The target is a nuclear transport factor 2 family protein from Chromatiales.

Target sequence: MADLEGKIADFLHDRQELLQCAGGQGHWQADSMEFDILETGERTVIIVIRFIEVMMDPDGQVDRCARMRLELDEFGEIVAARVC

Starting nanobody, numbered sequentially along the chain: QVQLQESGGGLVQPGSSLRLSCAASGFTFDRYFMHWVRQAPGKGPEWVSIITAKGDTKNYATSVKGRFSISRDNPSKTLYLQMNSLRPEDSAVYYCARFKIDPESDINSASTEYYRGQGTQVTVSS

Here is the predicted structure of the unmutated complex.
């Protein structure tokens, strides 16, 4: 479990452009990103990611989340990701 | 059902400190970012602070930065706002808030709607 969480964290750190798929028109604060594992299957992992969006037009900050499906190969490496 | 209950407000003199608490129930508290929002009479809501679900990142409105500190205790499902060096312009009803985000949907939207409690009144007057 700790190895899987570490792999997911590294994957998301290396793929910060995936936060754009969660939408929004503000500036994403990528260092605020957190995730939780929702489901673990044989070759799939469902996670939710959360991060802060700093809104430029309306004052203030909001949070956003996105549910992602990660696909693993037979060696446990993440080979695909899509926003659900 | 999502429930939030703020407490800890009061009438204090300028320069005083107060600590607000927010008791949360009806949702998995440690999976949600939490906010403080305040509203003075005759004004619209003003965002005050945000804290991430694990508590690692905290942001503040410019008007309170350096004086206010947000924190959370996930085991007790409680959100806090430590307010130091209070000023008359800090007088408001303070609300803890959780934005209405649905992890079961296609989720590409931040909601500008939020759950809040009844609020707790903070009055700073000489």
């Amino acid at each position: 479990m700790a190895d899987l969480e570490g792999k997911i964290a590294d994957f998301l750190h290396d793929r910060q452009e995936l936060l754009q798929c969660a939408g929004g028109q503000g500036h994403w604060q990528a260092d605020s990103m957190e995730f939780d594992i929702l489901e673990t299957g044989e070759r799939t992992v469902i996670i939710v990611i959360r991060f802060i969006e700093v809104m430029m037009d309306p004052d203030g900050q909001v949070d956003r989340c996105a549910r992602m499906r990660l696909e693993l190969d037979e060696f446990g490496e993440i080979v695909a990701a899509r926003v659900c | 059902q999502v429930q939030l209950q703020e407490s800890g407000g009061g009438l204090v003199q300028p320069g005083s400190s107060l600590r607000l608490s927010c008791a949360a129930s009806g949702f998995t508290f440690d999976r949600y970012f939490m906010h403080w929002v305040r509203q003075a009479p005759g004004k619209g809501p003003e965002w005050v602070s945000i804290i991430t679900a694990k508590g690692d990142t905290k942001n503040y409105a410019t008007s309170v930065k350096g004086r206010f500190s947000i924190s959370r205790d996930n085991p007790s499902k409680t959100l806090y706002l430590q307010m130091n060096s209070l000023r008359p312009e800090d007088s408001a009803v303070y609300y803890c808030a959780r934005f209405k985000i649905d992890p079961e949907s296609d989720i590409n939207s931040a909601s500008t709607e939020y759950y809040r409690g009844q609020g707790t009144q903070v009055t700073v007057s000489s």

Nothing here is measured in the lab; structures and binding effects alike are computational predictions.

## Mutant 1: F33S

Problem: What happens when F33S puts a small polar residue in the binder's CDR1?

Solution: Predicted affinity falls, so F33 stays. The phenylalanine lies against target R50, F51, I52 and D63, and losing its ring probably leaves a gap. The model cannot place the serine mutant reliably.

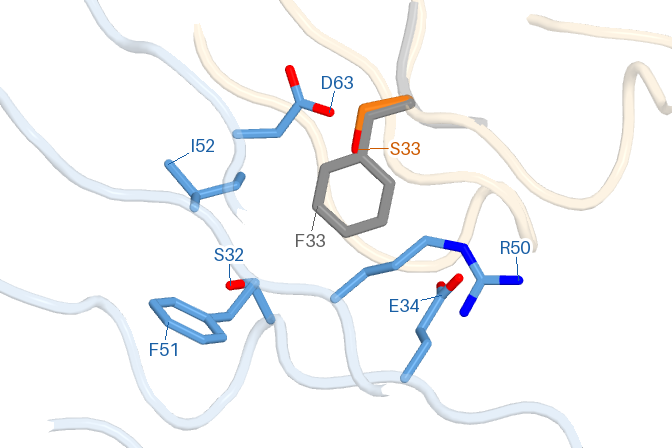
F33S overlaid on the parent's pose near target R50, F51, I52 and D63, with the old side chain gray, the new one orange and target residues blue. Throughout, dashed lines are the polar contacts of just the one model drawn; some don't hold up in repeat predictions, and the text doesn't count them.

## Mutant 2: N108Y

Problem: How does the binder respond to N108Y in CDR3?

Solution: The mutation is expected to reduce affinity and is dropped. N108 only grazes target C21, A22 and V83. Tyrosine may be too bulky here, but without a dependable pose the cause is uncertain.

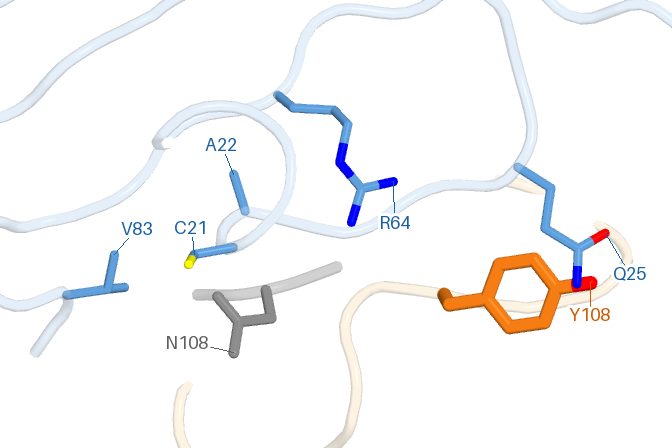
N108Y overlaid on the parent's pose near target C21, A22 and V83.

## Mutant 3: D56R

Problem: What does a charge reversal in CDR2, D56R, do?

Solution: Predicted affinity rises, and this becomes the parent sequence. D56 holds a negative charge near target E34. Arginine makes only light contact there, so relief of repulsion is the likely benefit. Binder K54 also gains a hydrogen bond to the backbone of target F35.

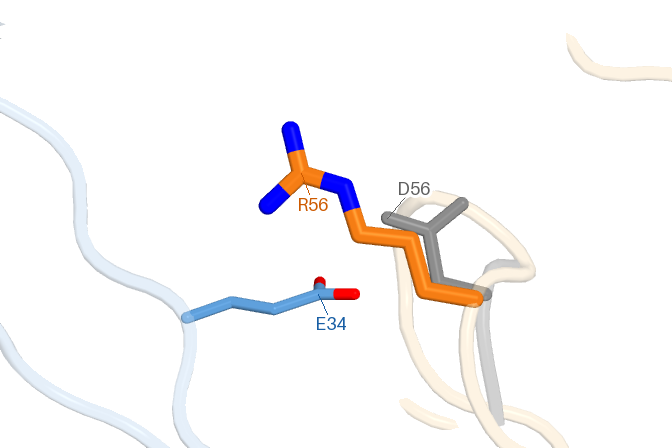
D56R beside target E34.

## Mutant 4: K54R and T57V

Problem: How do K54R and T57V, both in CDR2, fare together?

Solution: They are expected to enhance affinity, and both join the parent sequence. R54 keeps lysine's contacts with target E34 and F35 and adds salt bridges to E34 and D36. V57 rests on target S32 as threonine does, while binder R56 gains a hydrogen bond to the backbone of target D31. Arginine's broad charged tip plausibly suits the two acids, though neither mutation is tested alone.

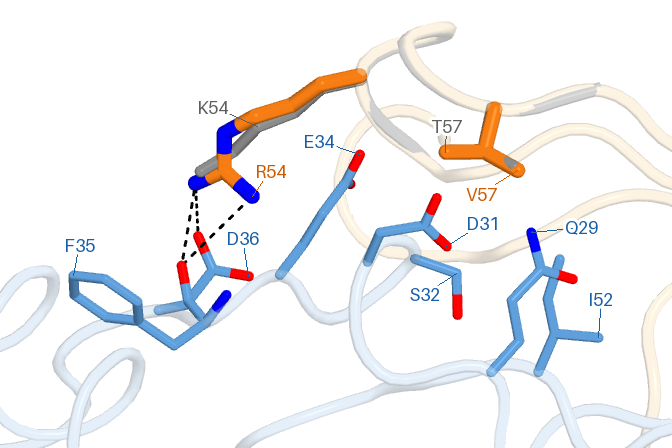
K54R and T57V with target S32, E34, F35 and D36.

## Mutant 5: A53S and R54K

Problem: What if CDR2 takes A53S while R54K restores the lysine?

Solution: This mutant is less likely to bind, by the model, and is set aside. S53 keeps alanine's backbone hydrogen bond to target E34. K54 still pairs with target D36, but loses the salt bridge to E34 and the hydrogen bond to the F35 backbone. That points to arginine's value, without ruling out a cost from serine.

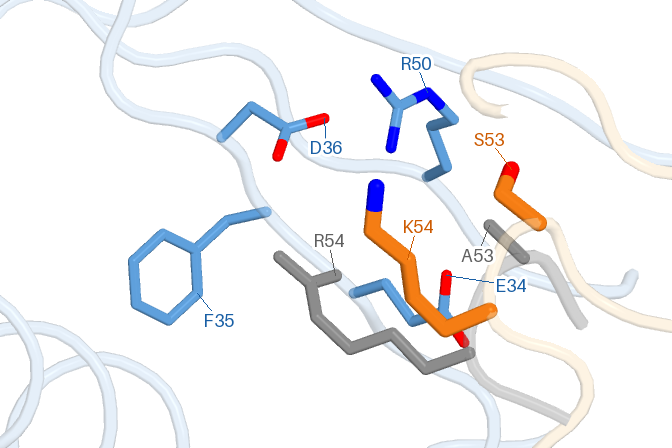
A53S and R54K with target E34, F35 and D36.

## Mutant 6: F99N and I107W

Problem: What follows when CDR3 loses one aromatic residue and gains another, through F99N and I107W?

Solution: The pair is predicted to be advantageous and enters the parent sequence. Position 99 trades packing against target V62 for a hydrogen bond to the D63 backbone. Where I107 just brushes target C84, the larger tryptophan lies against both R67 and C84. Binder Y114 also gains a hydrogen bond to target D63, and binder F33 a contact with target E34. Either mutation, or both, could be responsible.

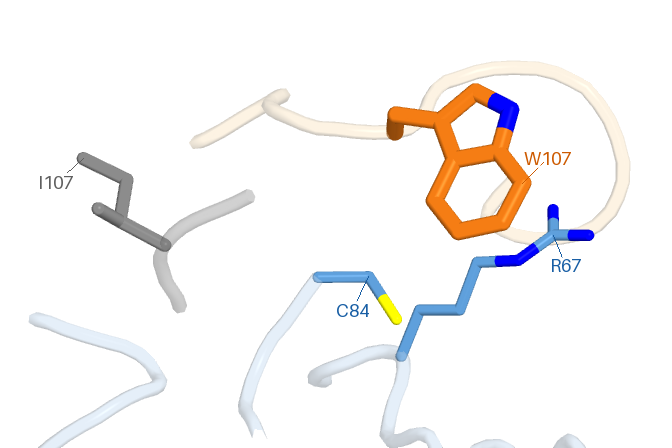
I107W near target R67 and C84, with the old binder overlaid on the new pose.

## Mutant 7: F33Y and I50W

Problem: What is the effect of two larger side chains, F33Y in CDR1 and I50W in CDR2?

Solution: Predicted affinity falls sharply, and neither is kept. Y33 hydrogen-bonds to the target backbone at S32, E34 and R50 but stops packing against E34 and D63. W50 retains target I52 and also reaches Q29, S32 and Q61. Meanwhile, binder R31, Y32 and H35 lose their packing against target D36, R50 and V62, respectively. The added bulk may unseat these neighbors, outweighing the new contacts.

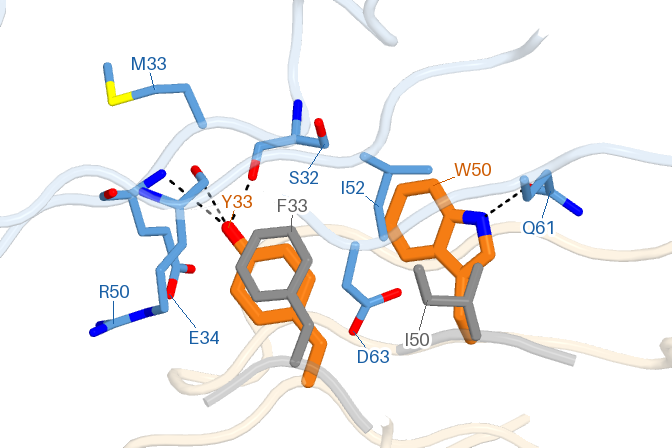
F33Y and I50W among target S32, E34, R50, I52 and Q61.

## Mutant 8: T52N and S105E

Problem: How does T52N in CDR2 combine with S105E in CDR3?

Solution: The combination is predicted to be damaging, so the parent sequence stands. N52 still hydrogen-bonds to target E34 but gives up threonine's packing against I52, and binder R56 loses its bonds to the target backbone at D31 and M33. S105 skims target R67, whereas E105 finds no lasting partner. A disturbed CDR2 seems the likelier cause, but the effects cannot be separated.

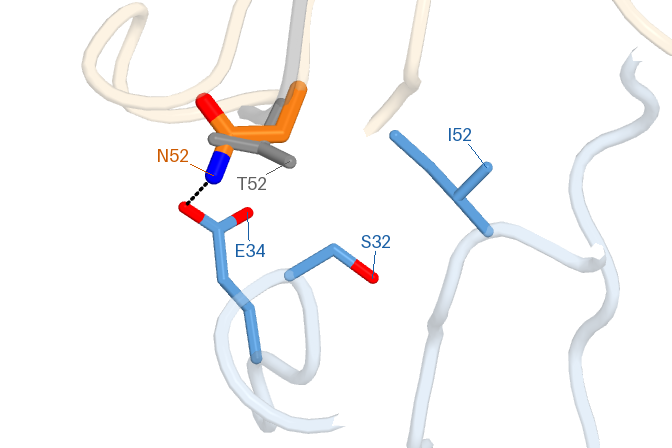
T52N with target S32, E34 and I52.

## Mutant 9: R31K and N99G

Problem: Where do R31K in CDR1 and N99G in CDR3 leave the binder?

Solution: They are expected to reduce affinity and are not carried forward. K31 keeps arginine's contacts and adds a salt bridge to target D36. G99 loses the hydrogen bond to the backbone of target D63, and binder Y32, F33 and H35 each lose packing. New backbone bonds from CDR3 to target D63 and C65 suggest that the loop rearranges, perhaps because glycine is so flexible.

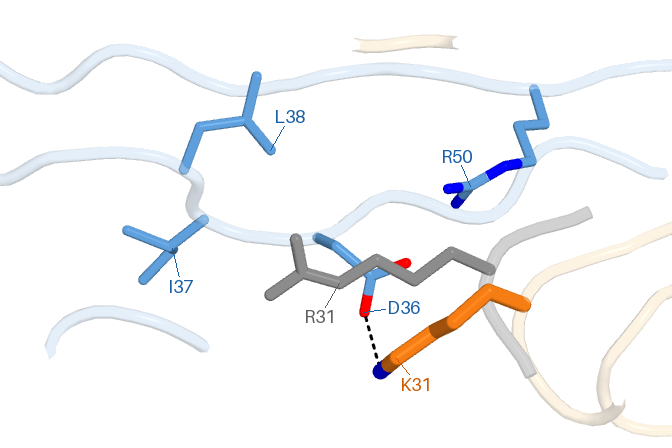
R31K near target D36 and R50.

## Mutant 10: I50V and A110T

Problem: What comes of I50V in CDR2 with A110T in CDR3?

Solution: Predicted affinity is about the same, and the parent sequence is retained. Valine, like isoleucine, sits against target I52, so a branched hydrophobic residue seems sufficient. Position 110 goes from a glancing contact with target R64 to a hydrogen bond through its own backbone, with no evident net gain.

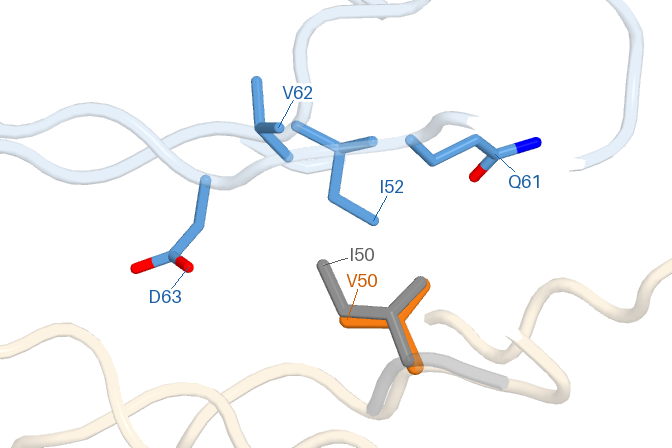
I50V near target I52 and Q61.

## Mutant 11: D106S

Problem: Does removing a CDR3 charge with D106S matter?

Solution: The mutation is predicted to be tolerated but brings no clear gain, so D106 stays. Aspartate has no stable target contact, and serine only brushes target R67. This position probably contributes little to the interface.

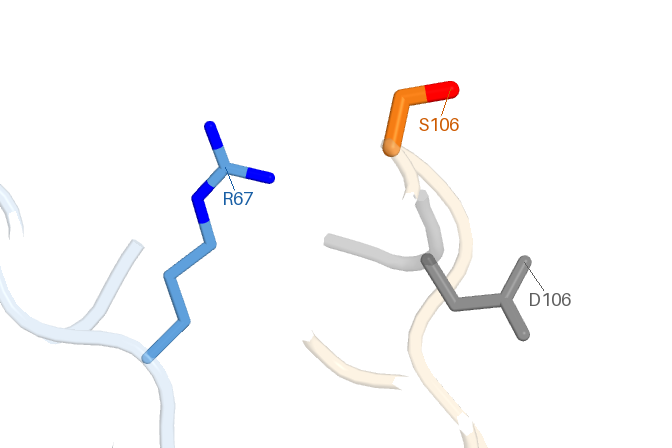
D106S beside target R67.

## Mutant 12: P103L

Problem: What happens when P103L replaces the rigid proline in CDR3?

Solution: By the model, binding is about as likely as before, and P103 remains. Both residues nestle against target V48, R50 and C65, suggesting that nonpolar contact matters more here than proline's ring. Binder S109 gains packing against target C65, while binder Y32 loses it against target R50.

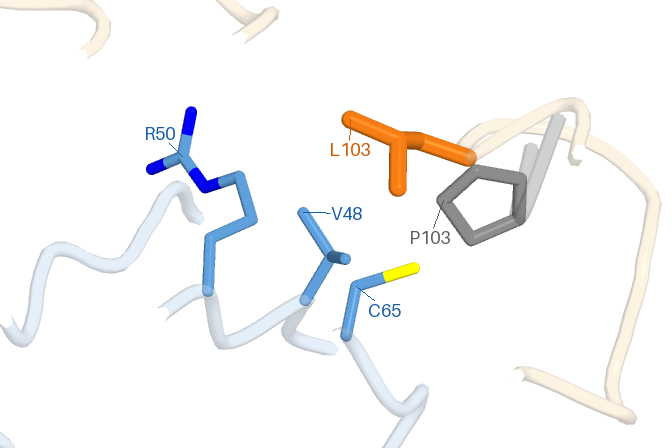
P103L with target V48, R50 and C65.

## Mutant 13: R31E and I50N

Problem: How does the binder fare with R31E in CDR1 and I50N in CDR2?

Solution: The pair is predicted to be severely damaging and is discarded. E31 keeps its backbone hydrogen bond to target R50 but brings a negative charge close to D36. N50 exchanges packing against target I52 for a hydrogen bond to Q61, and binder Y32, F33 and H35 lose packing too. Repulsion and lost hydrophobic contact may both contribute.

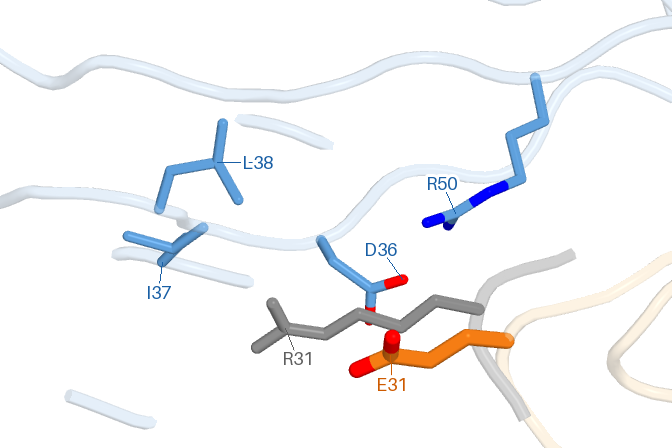
R31E near target D36 and R50.

## Mutant 14: N99R and A110I

Problem: What do N99R and A110I do together in CDR3?

Solution: Predicted affinity falls, leaving the parent sequence unchanged. R99 keeps the hydrogen bond to the backbone of target D63, and I110, like alanine, hardly meets target R64. However, binder H35, T62 and Y114 lose contacts with target V62, D59 and D63, respectively. The long arginine may crowd this area, though A110I could share the cost.

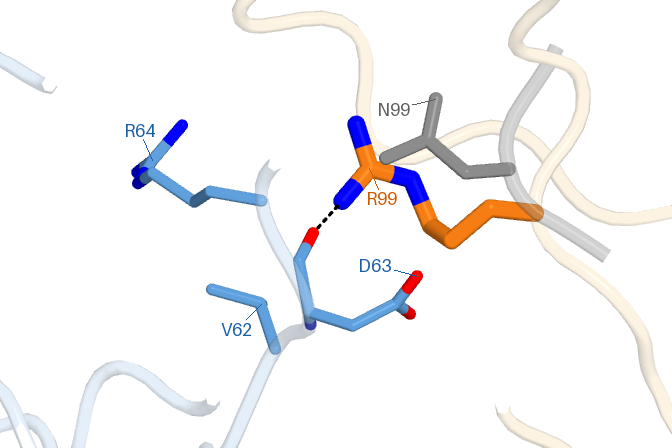
N99R with target V62, D63 and R64.

## Mutant 15: N99D

Problem: What if N99D swaps an amide in CDR3 for an acid of similar size?

Solution: This is expected to reduce affinity greatly, so N99 stays. D99 forms a salt bridge with target R50, but loses the hydrogen bond to the backbone of target D63 and sits near that residue's negative charge. Binder H35 also loses its packing against target V62. These costs apparently far exceed the value of the salt bridge.

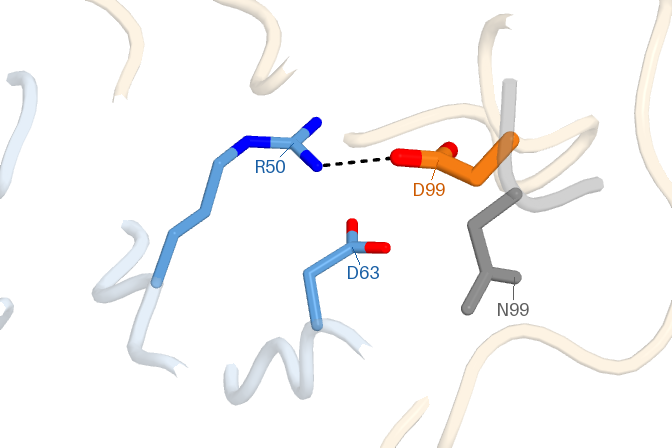
N99D with target R50 and D63.

## Mutant 16: W107Y

Problem: How does a smaller aromatic residue in CDR3, W107Y, compare?

Solution: Predicted affinity holds roughly steady, and W107 is kept. Tyrosine still lies against target C84 but no longer against R67, which suggests that the R67 contact is dispensable at this position.

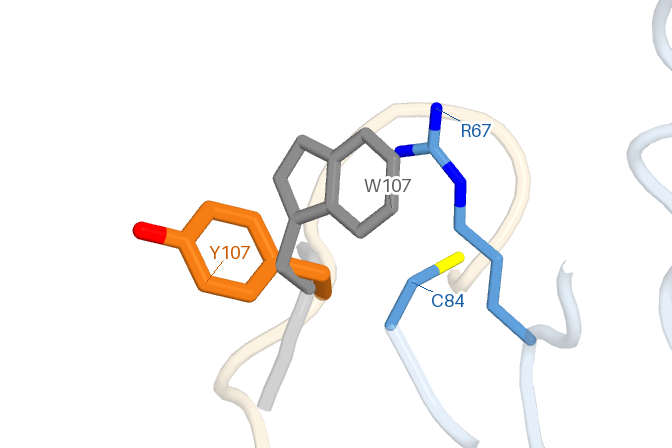
W107Y with target R67 and C84.

## What this target wants

The best design is mutant 6, which carries K54R, D56R, T57V, F99N and I107W. It is far more likely to bind than the starting nanobody, by the model, and its interface is predicted with moderate confidence.

Final sequence: QVQLQESGGGLVQPGSSLRLSCAASGFTFDRYFMHWVRQAPGKGPEWVSIITARGRVKNYATSVKGRFSISRDNPSKTLYLQMNSLRPEDSAVYYCARNKIDPESDWNSASTEYYRGQGTQVTVSS

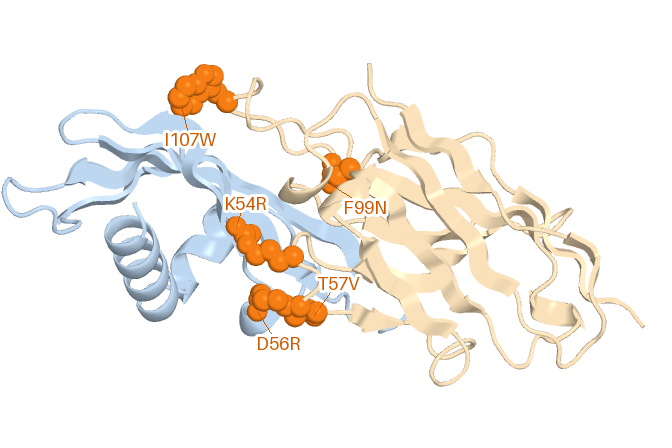
The final complex, with the target pale blue, the binder pale orange and side chains that differ from the start as orange spheres.

The predictions favor a hydrophobic center around target I52, with phenylalanine at binder position 33, isoleucine or valine at 50, and probably threonine at 52. Beside it, they favor arginines at binder positions 54 and 56, facing the acidic patch of target E34 and D36.

In CDR3, the preferred combination is a neutral asparagine at 99, bonded to the backbone of target D63, and tryptophan or tyrosine at 107 against target C84. Binder positions 103 and 106 appear more forgiving.

The predictions disfavor acids at binder positions 56, 99 and probably 31, each of which lies near a target acid. They also disfavor serine at 33, tyrosine at 108, and enlarging 33 and 50 together. Preferences drawn from paired mutations are less certain, but across the series, new hydrogen bonds tend not to make up for disturbed packing at the center.